Scientist: The target is a bacterial type II toxin-antitoxin system MqsA family antitoxin: MKCVVCKGGELAPGKTTVKVQRGETLVIIKDVPADVCQDCGEAYLDSNVAKKIEQQVEEAVARHTEIEILRYAA

The starting antibody Fv, with heavy (HC) and light (LC) chains each numbered sequentially, is: VH: EVQLVESGGGLVQPGGSLRLSCAASGFTISEYRMNWVRQAPGKGLEWVGQILDKEKRSTTHYAESVKGRFTISRDDSKNSLYLQMNSLKTEDTAVYYCARGDTSPSGGFEYWGQGTTVTVSS VL: DIVMTQTPLSLSVTPGQPASISCKSSQSVVDRYGITFLNWVLQKPGQSPQRLIYEASTRASGVPDRFSGSGSGTDFTLKISRVEAEDVGVYYCMQEIDMYTFGQGTKLEIK

A model of the two together, with the target as the first chain:
């Protein structure tokens, strides 16, 4: 599958880090499964992965912390 | 005002080399994907290759018809794009345009230069 | 490689009448997020190409609203509701989902 951002890169399974600012909470989620462009590094998430990210972000925001660094929870 | 001005076209024999230039003004060339597109006499448009913006590591990609013979480069200090053409063939005879890709990956080529003519003939 | 096929290759239109140009891709030009990577480009006589429509249906800045694009997947159409003399030129569709490929072009003339 080709990267649509760079037009010519091949995608391969990999990991990415997602950073989300939600209100006053910054959530950083490491080891997120993604298809990663081998040429430009653009990362593409499946819808189920995006759903899990949103759940982890909502849980972190509910804890009322300023910054949370989390690992992706499958 | 965004402008792209190509130069360096001319007559060259088969097997020869030529370097085309594209001078950019009104924007910083390293911030955009830049492309070369050519048009043979009486024919349609053909994409030649691209160089990505600096944040995308300035990666280059080429049409199969020119791969291994053509090289795209950028000189940020001169705000200019280049196309080095080696091992030229009569099929490479065309008007060569430089084009700036849109910031959106689905926005196509937003600006085009006036073109420079390359003729490959013995 | 994605092949782009335009029909017709030539079109002669009376001023004020509509025109329609078809573009078909050999593969889908829509990505996993539903974004369409289909463009229309116009080259007027003696001029450089210019962007006309992107994302299948979005007009570029300065393009009159008599131009409209539609379609999905592999089948796309450019329509001119009322052709004017200044619309003469060659129209190209272009995909940009996998490198870049142009259609053969459609020459629009006034009769």
């Amino acid at each position: 599958m080709k990267c649509v951002v760079c037009k010519g890169g091949e995608l391969a399974p990999g990991k990415t880090t997602v950073k989300v600012q939600r209100g006053e909470t910054l959530v950083i989620i490491k080891d997120v499964p993604a298809d990663v462009c081998q040429d430009c590094g653009e990362a593409y998430l499946d819808s189920n992965v995006a759903k899990k990210i949103e759940q982890q972000v909502e849980e972190a925001v509910a804890r009322h912390t300023e910054i949370e660094i989390l690992r992706y929870a499958a | 005002e965004v402008q792209l001005v190509e130069s360096g076209g001319g007559l060259v024999q088969p097997g020869g080399s030529l370097r085309l230039s594209c001078a950019a003004s009104g924007f910083t060339i390293s911030e955009y994907r830049m492309n070369w597109v050519r048009q043979a006499p009486g024919k349609g448009l053909e994409w030649v290759g691209q160089i990505l913006d600096k944040e995308k590591r300035s990666t280059t990609h080429y049409a199969e018809s020119v791969k291994g013979r053509f090289t795209i480069s950028r000189d940020d200090s001169k705000n200019s794009l280049y196309l080095q053409m080696n091992s030229l063939k009569t099929e490479d005879t065309a008007v060569y345009y430089c084009a700036r890709g849109d910031t959106s990956p689905s926005g196509g080529f937003e600006y085009w230069g006036q073109g420079t003519t390359v003729t490959v003939s013995s | 490689d994605i092949v782009m096929t335009q029909t017709p290759l030539s079109l002669s239109v009376t001023p004020g009448q509509p025109a329609s140009i078809s573009c078909k891709s050999s593969q889908s030009v829509v990505d996993r997020y539903g974004i369409t990577f289909l463009n229309w480009v116009l080259q007027k006589p003696g001029q450089s190409p210019q962007r006309l429509i992107y994302e299948a249906s979005t007009r570029a800045s300065g393009v009159p609203d008599r131009f409209s694009g539609s379609g999905s997947g592999t089948d796309f159409t450019l329509k001119i509701s009322r052709v004017e003399a200044e619309d003469v030129g060659v129209y190209y569709c272009m995909q940009e989902i996998d490198m870049y490929t142009f259609g053969q072009g459609t020459k629009l003339e006034i009769k």

Colleague: All structures and outcomes here are computed predictions rather than measurements.

Scientist: What does tryptophan in place of LC Met99 do?

Colleague: It is predicted to be severely damaging. The methionine, in CDR-L3, lies against target Gly8 and shares a backbone hydrogen bond with target Lys7. Tryptophan may be too bulky there, but no reliable pose emerges to confirm that.

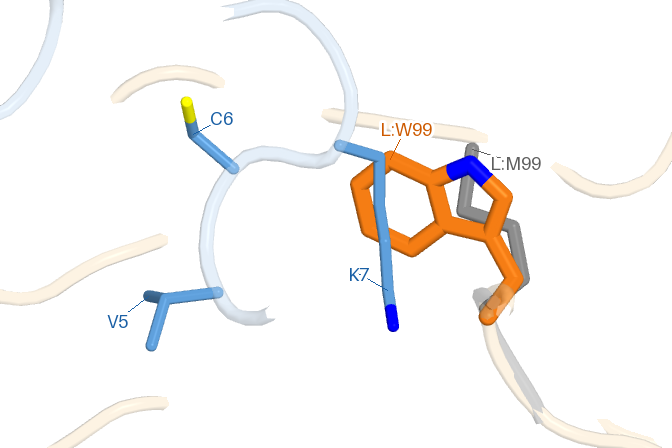
Tryptophan in place of LC Met99 near target Val5, Cys6 and Lys7, with the old side chain overlaid in gray, the new in orange and the target in blue. The close-ups each come from a single predicted structure, whose polar contacts are dashed; the discussion ignores those that don't recur across predictions.

Scientist: How about histidine in place of HC Arg57, aspartate in place of LC Phe37 and glutamine in place of LC Met99?

Colleague: Together they are predicted to be tolerated, without gain. Histidine loses a hydrogen bond to target Asp39, aspartate trades packing against target Val4 for a salt bridge to Lys7, and glutamine keeps the backbone bond. Gains and losses may cancel.

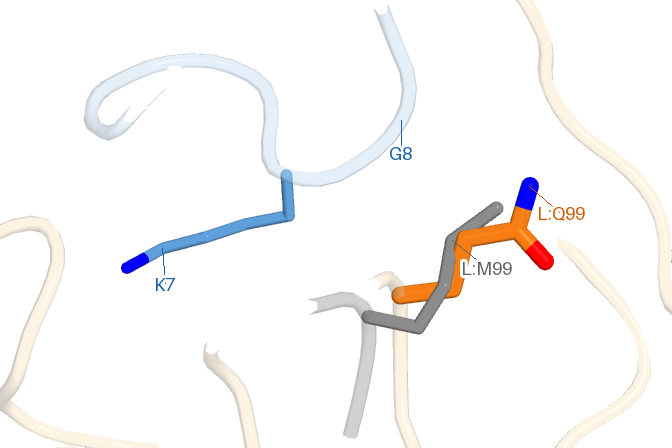
Glutamine in place of LC Met99, beside target Lys7 and Gly8.

Scientist: And tryptophan in place of HC Gln50, glycine in place of LC Tyr33 and glutamate in place of LC Asp98?

Colleague: This variant greatly underperforms in silico. The original residues contact target Cys6, Tyr44 and Lys2, respectively. The new pose is uncertain, and no single substitution can be blamed.

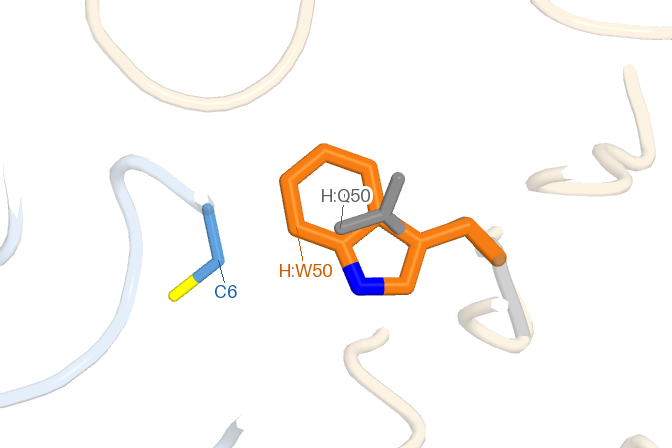
Tryptophan in place of HC Gln50, old and new overlaid near target Cys6.

Scientist: What about histidine in place of HC Arg57, tryptophan in place of HC Ser106 and asparagine in place of LC Asp31?

Colleague: That is expected to be a much weaker binder. The serine and aspartate only graze target Lys7 and Val4, respectively. Crowding by tryptophan is conceivable, but without a dependable pose the cause stays open.

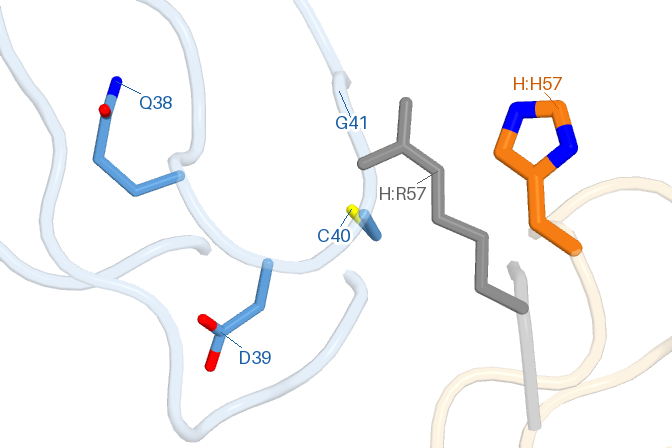
Histidine in place of HC Arg57, near target Gln38 through Gly41.

Scientist: And just glutamine in place of HC Arg57?

Colleague: The predicted effect is neutral. The arginine, in CDR-H2, bonds to the backbone of target Asp39 and rests against Cys40. Glutamine makes no lasting contact, so those interactions seem dispensable.

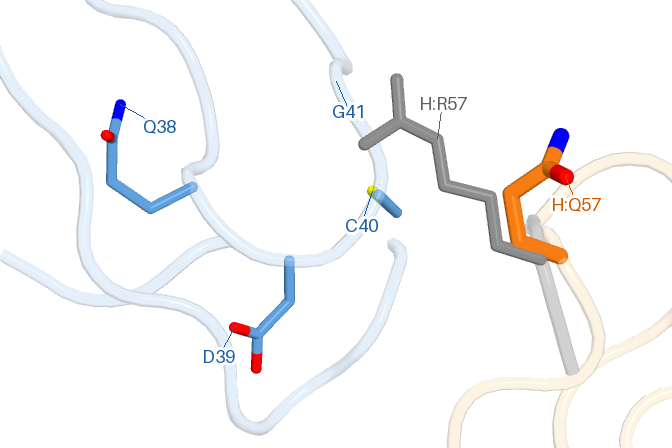
Glutamine in place of HC Arg57, near target Gln38 through Gly41.

Scientist: What happens with aspartate in place of LC Glu96?

Colleague: It performs about equally in silico, so the start remains the working design. The shorter acid loses its packing and salt bridge with target Lys7 but keeps its backbone hydrogen bond. LC Met99 now touches that lysine, perhaps compensating.

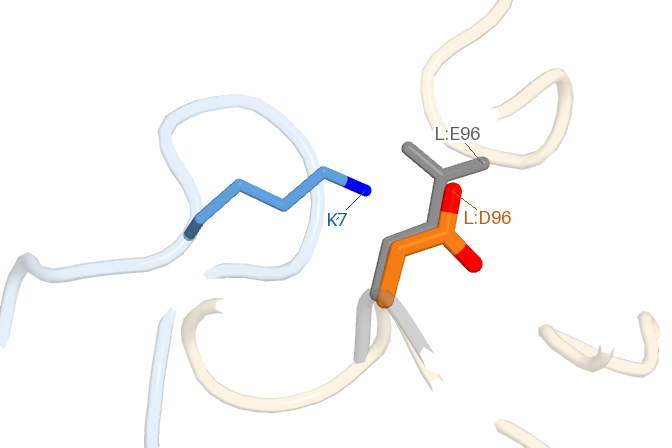
Aspartate in place of LC Glu96, beside target Lys7.

Scientist: How does serine in place of HC Leu52 fare?

Colleague: It outperforms the start in silico and becomes the working design. Packing against target Cys6 mostly disappears, but HC Lys56 gains a salt bridge to target Glu42, and HC His61 bonds to the backbone of target Gly9. Removing the branched leucine may let CDR-H2 settle better.

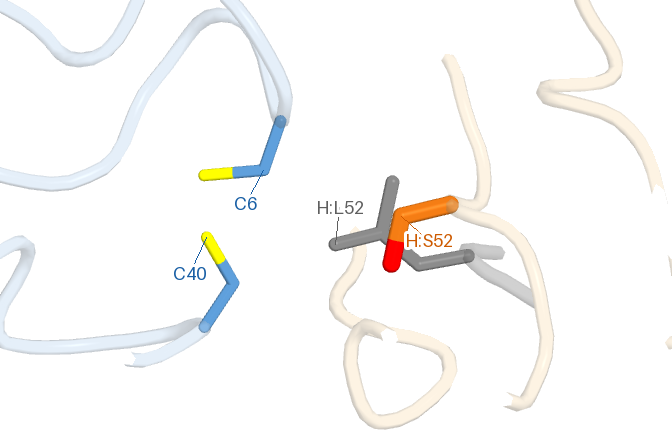
Serine in place of HC Leu52, near target Cys6 and Cys40.

Scientist: And isoleucine in place of LC Arg32?

Colleague: It is predicted to destabilize the complex. This CDR-L1 arginine forms salt bridges with target Asp35 and Asp46 and bonds to the backbone of Tyr44. Isoleucine only meets target Met1, apparently a poor exchange for those polar contacts.

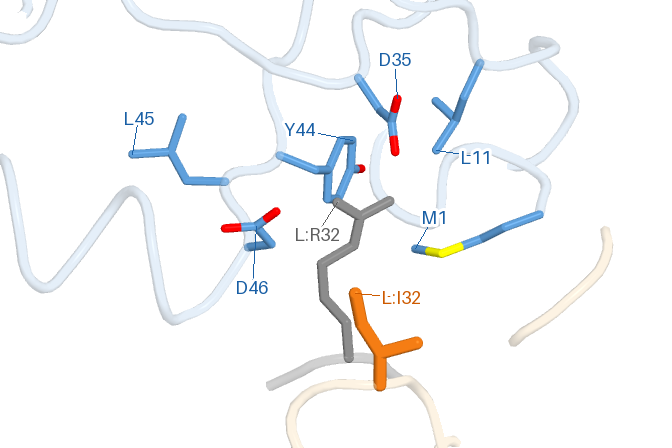
Isoleucine in place of LC Arg32, near target Met1, Asp35, Tyr44 and Asp46.

Scientist: What about glutamine in place of LC Phe37?

Colleague: A weaker binder is expected. Glutamine gains a hydrogen bond to target Lys7 but gives up the ring's contact with Val4, while HC Pro105 leaves target Val5. The lost hydrophobic packing probably outweighs the new bond.

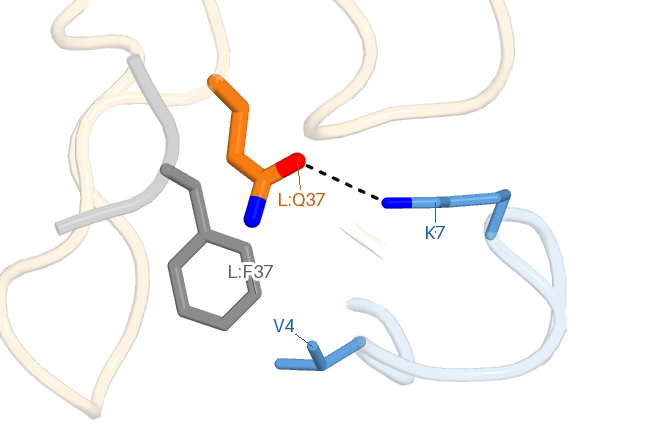
Glutamine in place of LC Phe37, with target Val4 and Lys7.

Scientist: And glutamate in place of LC Asp98, alone?

Colleague: It is predicted to be tolerated, but brings no gain and is not kept. The longer acid still lies against target Lys2 without the salt bridge, suggesting that bridge is not essential.

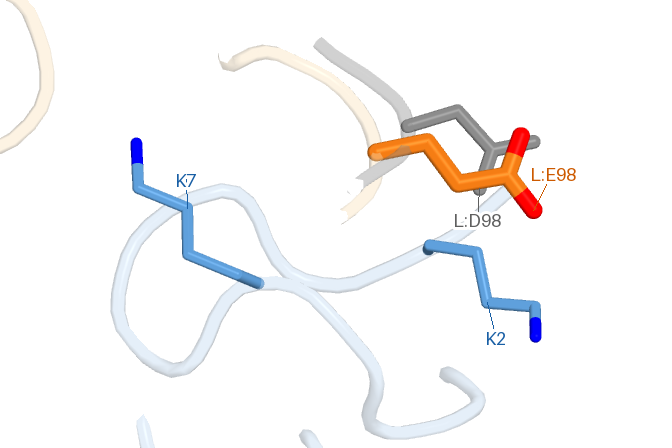
Glutamate in place of LC Asp98, with target Lys2 and Lys7.

Scientist: What does methionine in place of HC Ser52 do?

Colleague: It is predicted to be advantageous and joins the working design. Where serine only brushes target Cys6, methionine nestles against both Val5 and Cys6. Its flexible, unbranched chain may fill this nonpolar spot more comfortably than leucine does.

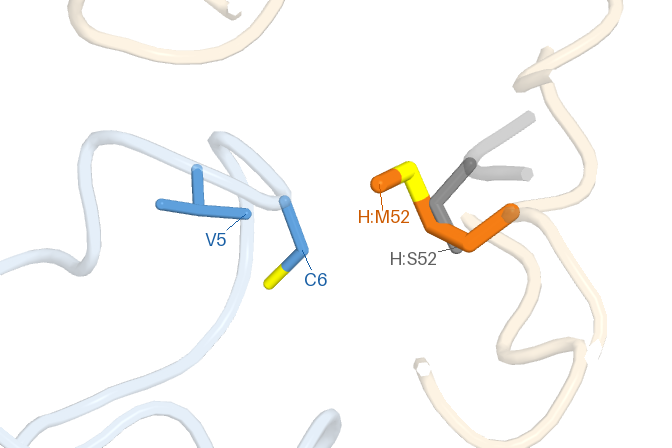
Methionine in place of HC Ser52, beside target Val5 and Cys6.

Scientist: And leucine in place of HC Arg33?

Colleague: The variant underperforms badly in silico. Leucine removes a positive charge near target Lys7, which might seem helpful, but it scarcely reaches target Val5. LC Glu96 and LC Ile97 also lose packing against target Lys7 and Val4, respectively. The arginine may organize the site, though its own contacts don't explain so large a loss.

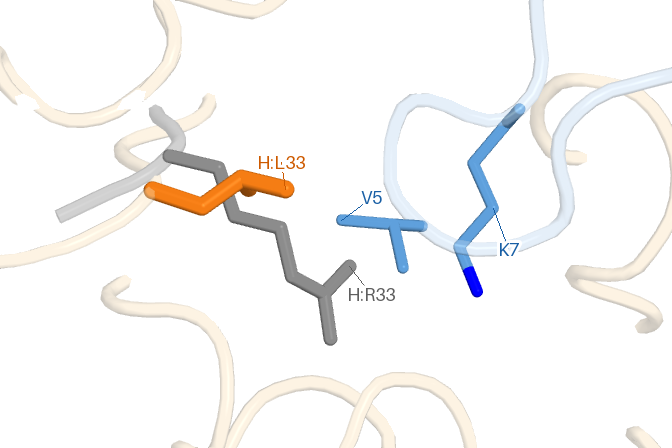
Leucine in place of HC Arg33, near target Val5 and Lys7.

Scientist: How about histidine in place of HC Lys56, tryptophan in place of LC Tyr33 and glutamine in place of LC Met99?

Colleague: The combination is predicted to stabilize the complex, and all three enter the working design. Histidine keeps the packing against target Val5 and Cys40, with a hydrogen bond replacing the salt bridge to Glu42. Tryptophan lies against target Tyr44, which tyrosine by now only skims. Glutamine preserves the backbone bond to target Lys7, and LC Glu96 regains its salt bridge there. No substitution can be credited separately.

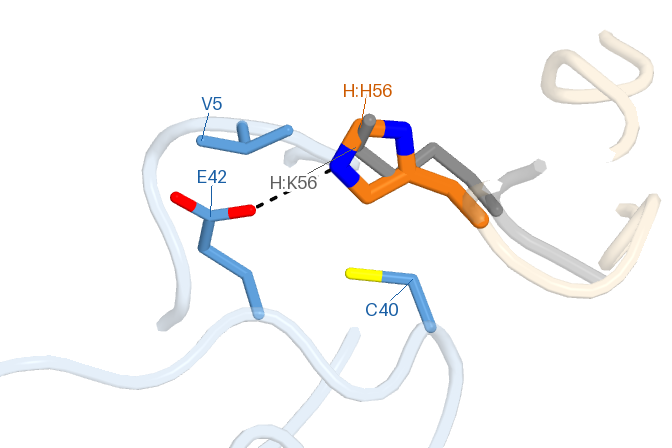
Histidine in place of HC Lys56, with target Val5, Cys40 and Glu42.

Scientist: And serine in place of HC Thr59?

Colleague: Little changes in silico, so threonine stays. Serine keeps contact with target Asp39 but loses Cys40, while HC Arg57 picks up target Gly41. The methyl group appears to matter little.

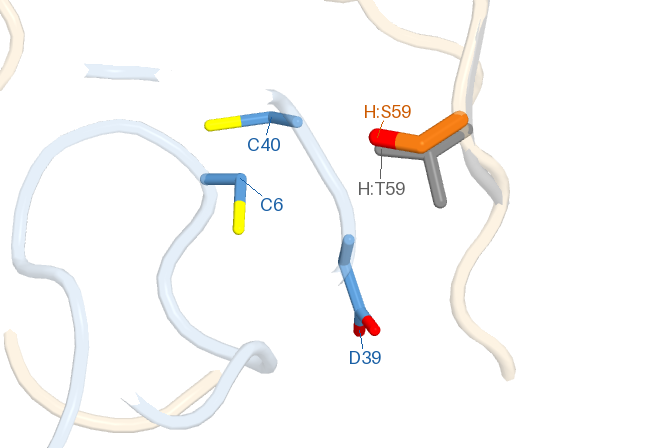
Serine in place of HC Thr59, near target Cys6, Asp39 and Cys40.

Scientist: What about leucine in place of HC Gln50, lysine in place of HC His56 and valine in place of LC Phe37?

Colleague: Together they are predicted to be highly damaging. Leucine touches target Lys7 but cannot make glutamine's hydrogen bond to the Cys6 backbone, and valine falls short of target Val4. Lysine restores the salt bridge to target Glu42. The lost contacts plausibly dominate, though their effects aren't isolated.

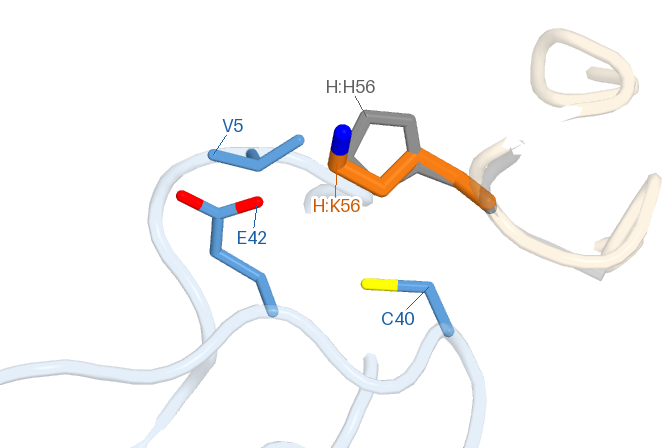
Lysine in place of HC His56, with target Val5, Cys40 and Glu42.

Scientist: Which design ranks highest overall?

Colleague: The one carrying HC Met52, HC His56, LC Trp33 and LC Gln99, expected to be a much stronger binder than the start: VH: EVQLVESGGGLVQPGGSLRLSCAASGFTISEYRMNWVRQAPGKGLEWVGQIMDKEHRSTTHYAESVKGRFTISRDDSKNSLYLQMNSLKTEDTAVYYCARGDTSPSGGFEYWGQGTTVTVSS VL: DIVMTQTPLSLSVTPGQPASISCKSSQSVVDRWGITFLNWVLQKPGQSPQRLIYEASTRASGVPDRFSGSGSGTDFTLKISRVEAEDVGVYYCMQEIDQYTFGQGTKLEIK

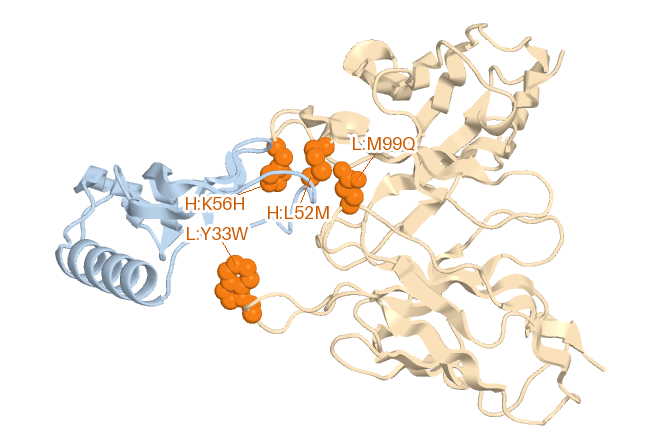
The whole final complex, with the target pale blue, the binder pale orange and side chains that differ from the start as orange spheres.

Scientist: What does this target want from a binder?

Colleague: The predictions favor a close grip on the target's Val4 to Lys7 loop. Its Lys7 takes backbone hydrogen bonds from HC Pro105, LC Glu96 and LC Gln99, and its Cys6 backbone suits polar HC Gln50. They also favor an aromatic LC Phe37 against target Val4 and a flexible, nonpolar HC Met52 against target Val5 and Cys6. HC His56 near target Glu42 and LC Trp33 on target Tyr44 are supported as a set with LC Gln99.

There appears to be latitude at HC positions 57 and 59, and either acid serves at LC positions 96 and 98. The predictions argue against tryptophan at LC position 99 and aliphatic replacements for HC Arg33 or LC Arg32. They also discourage hydrophobic replacements for HC Gln50, though that evidence comes only from combined substitutions.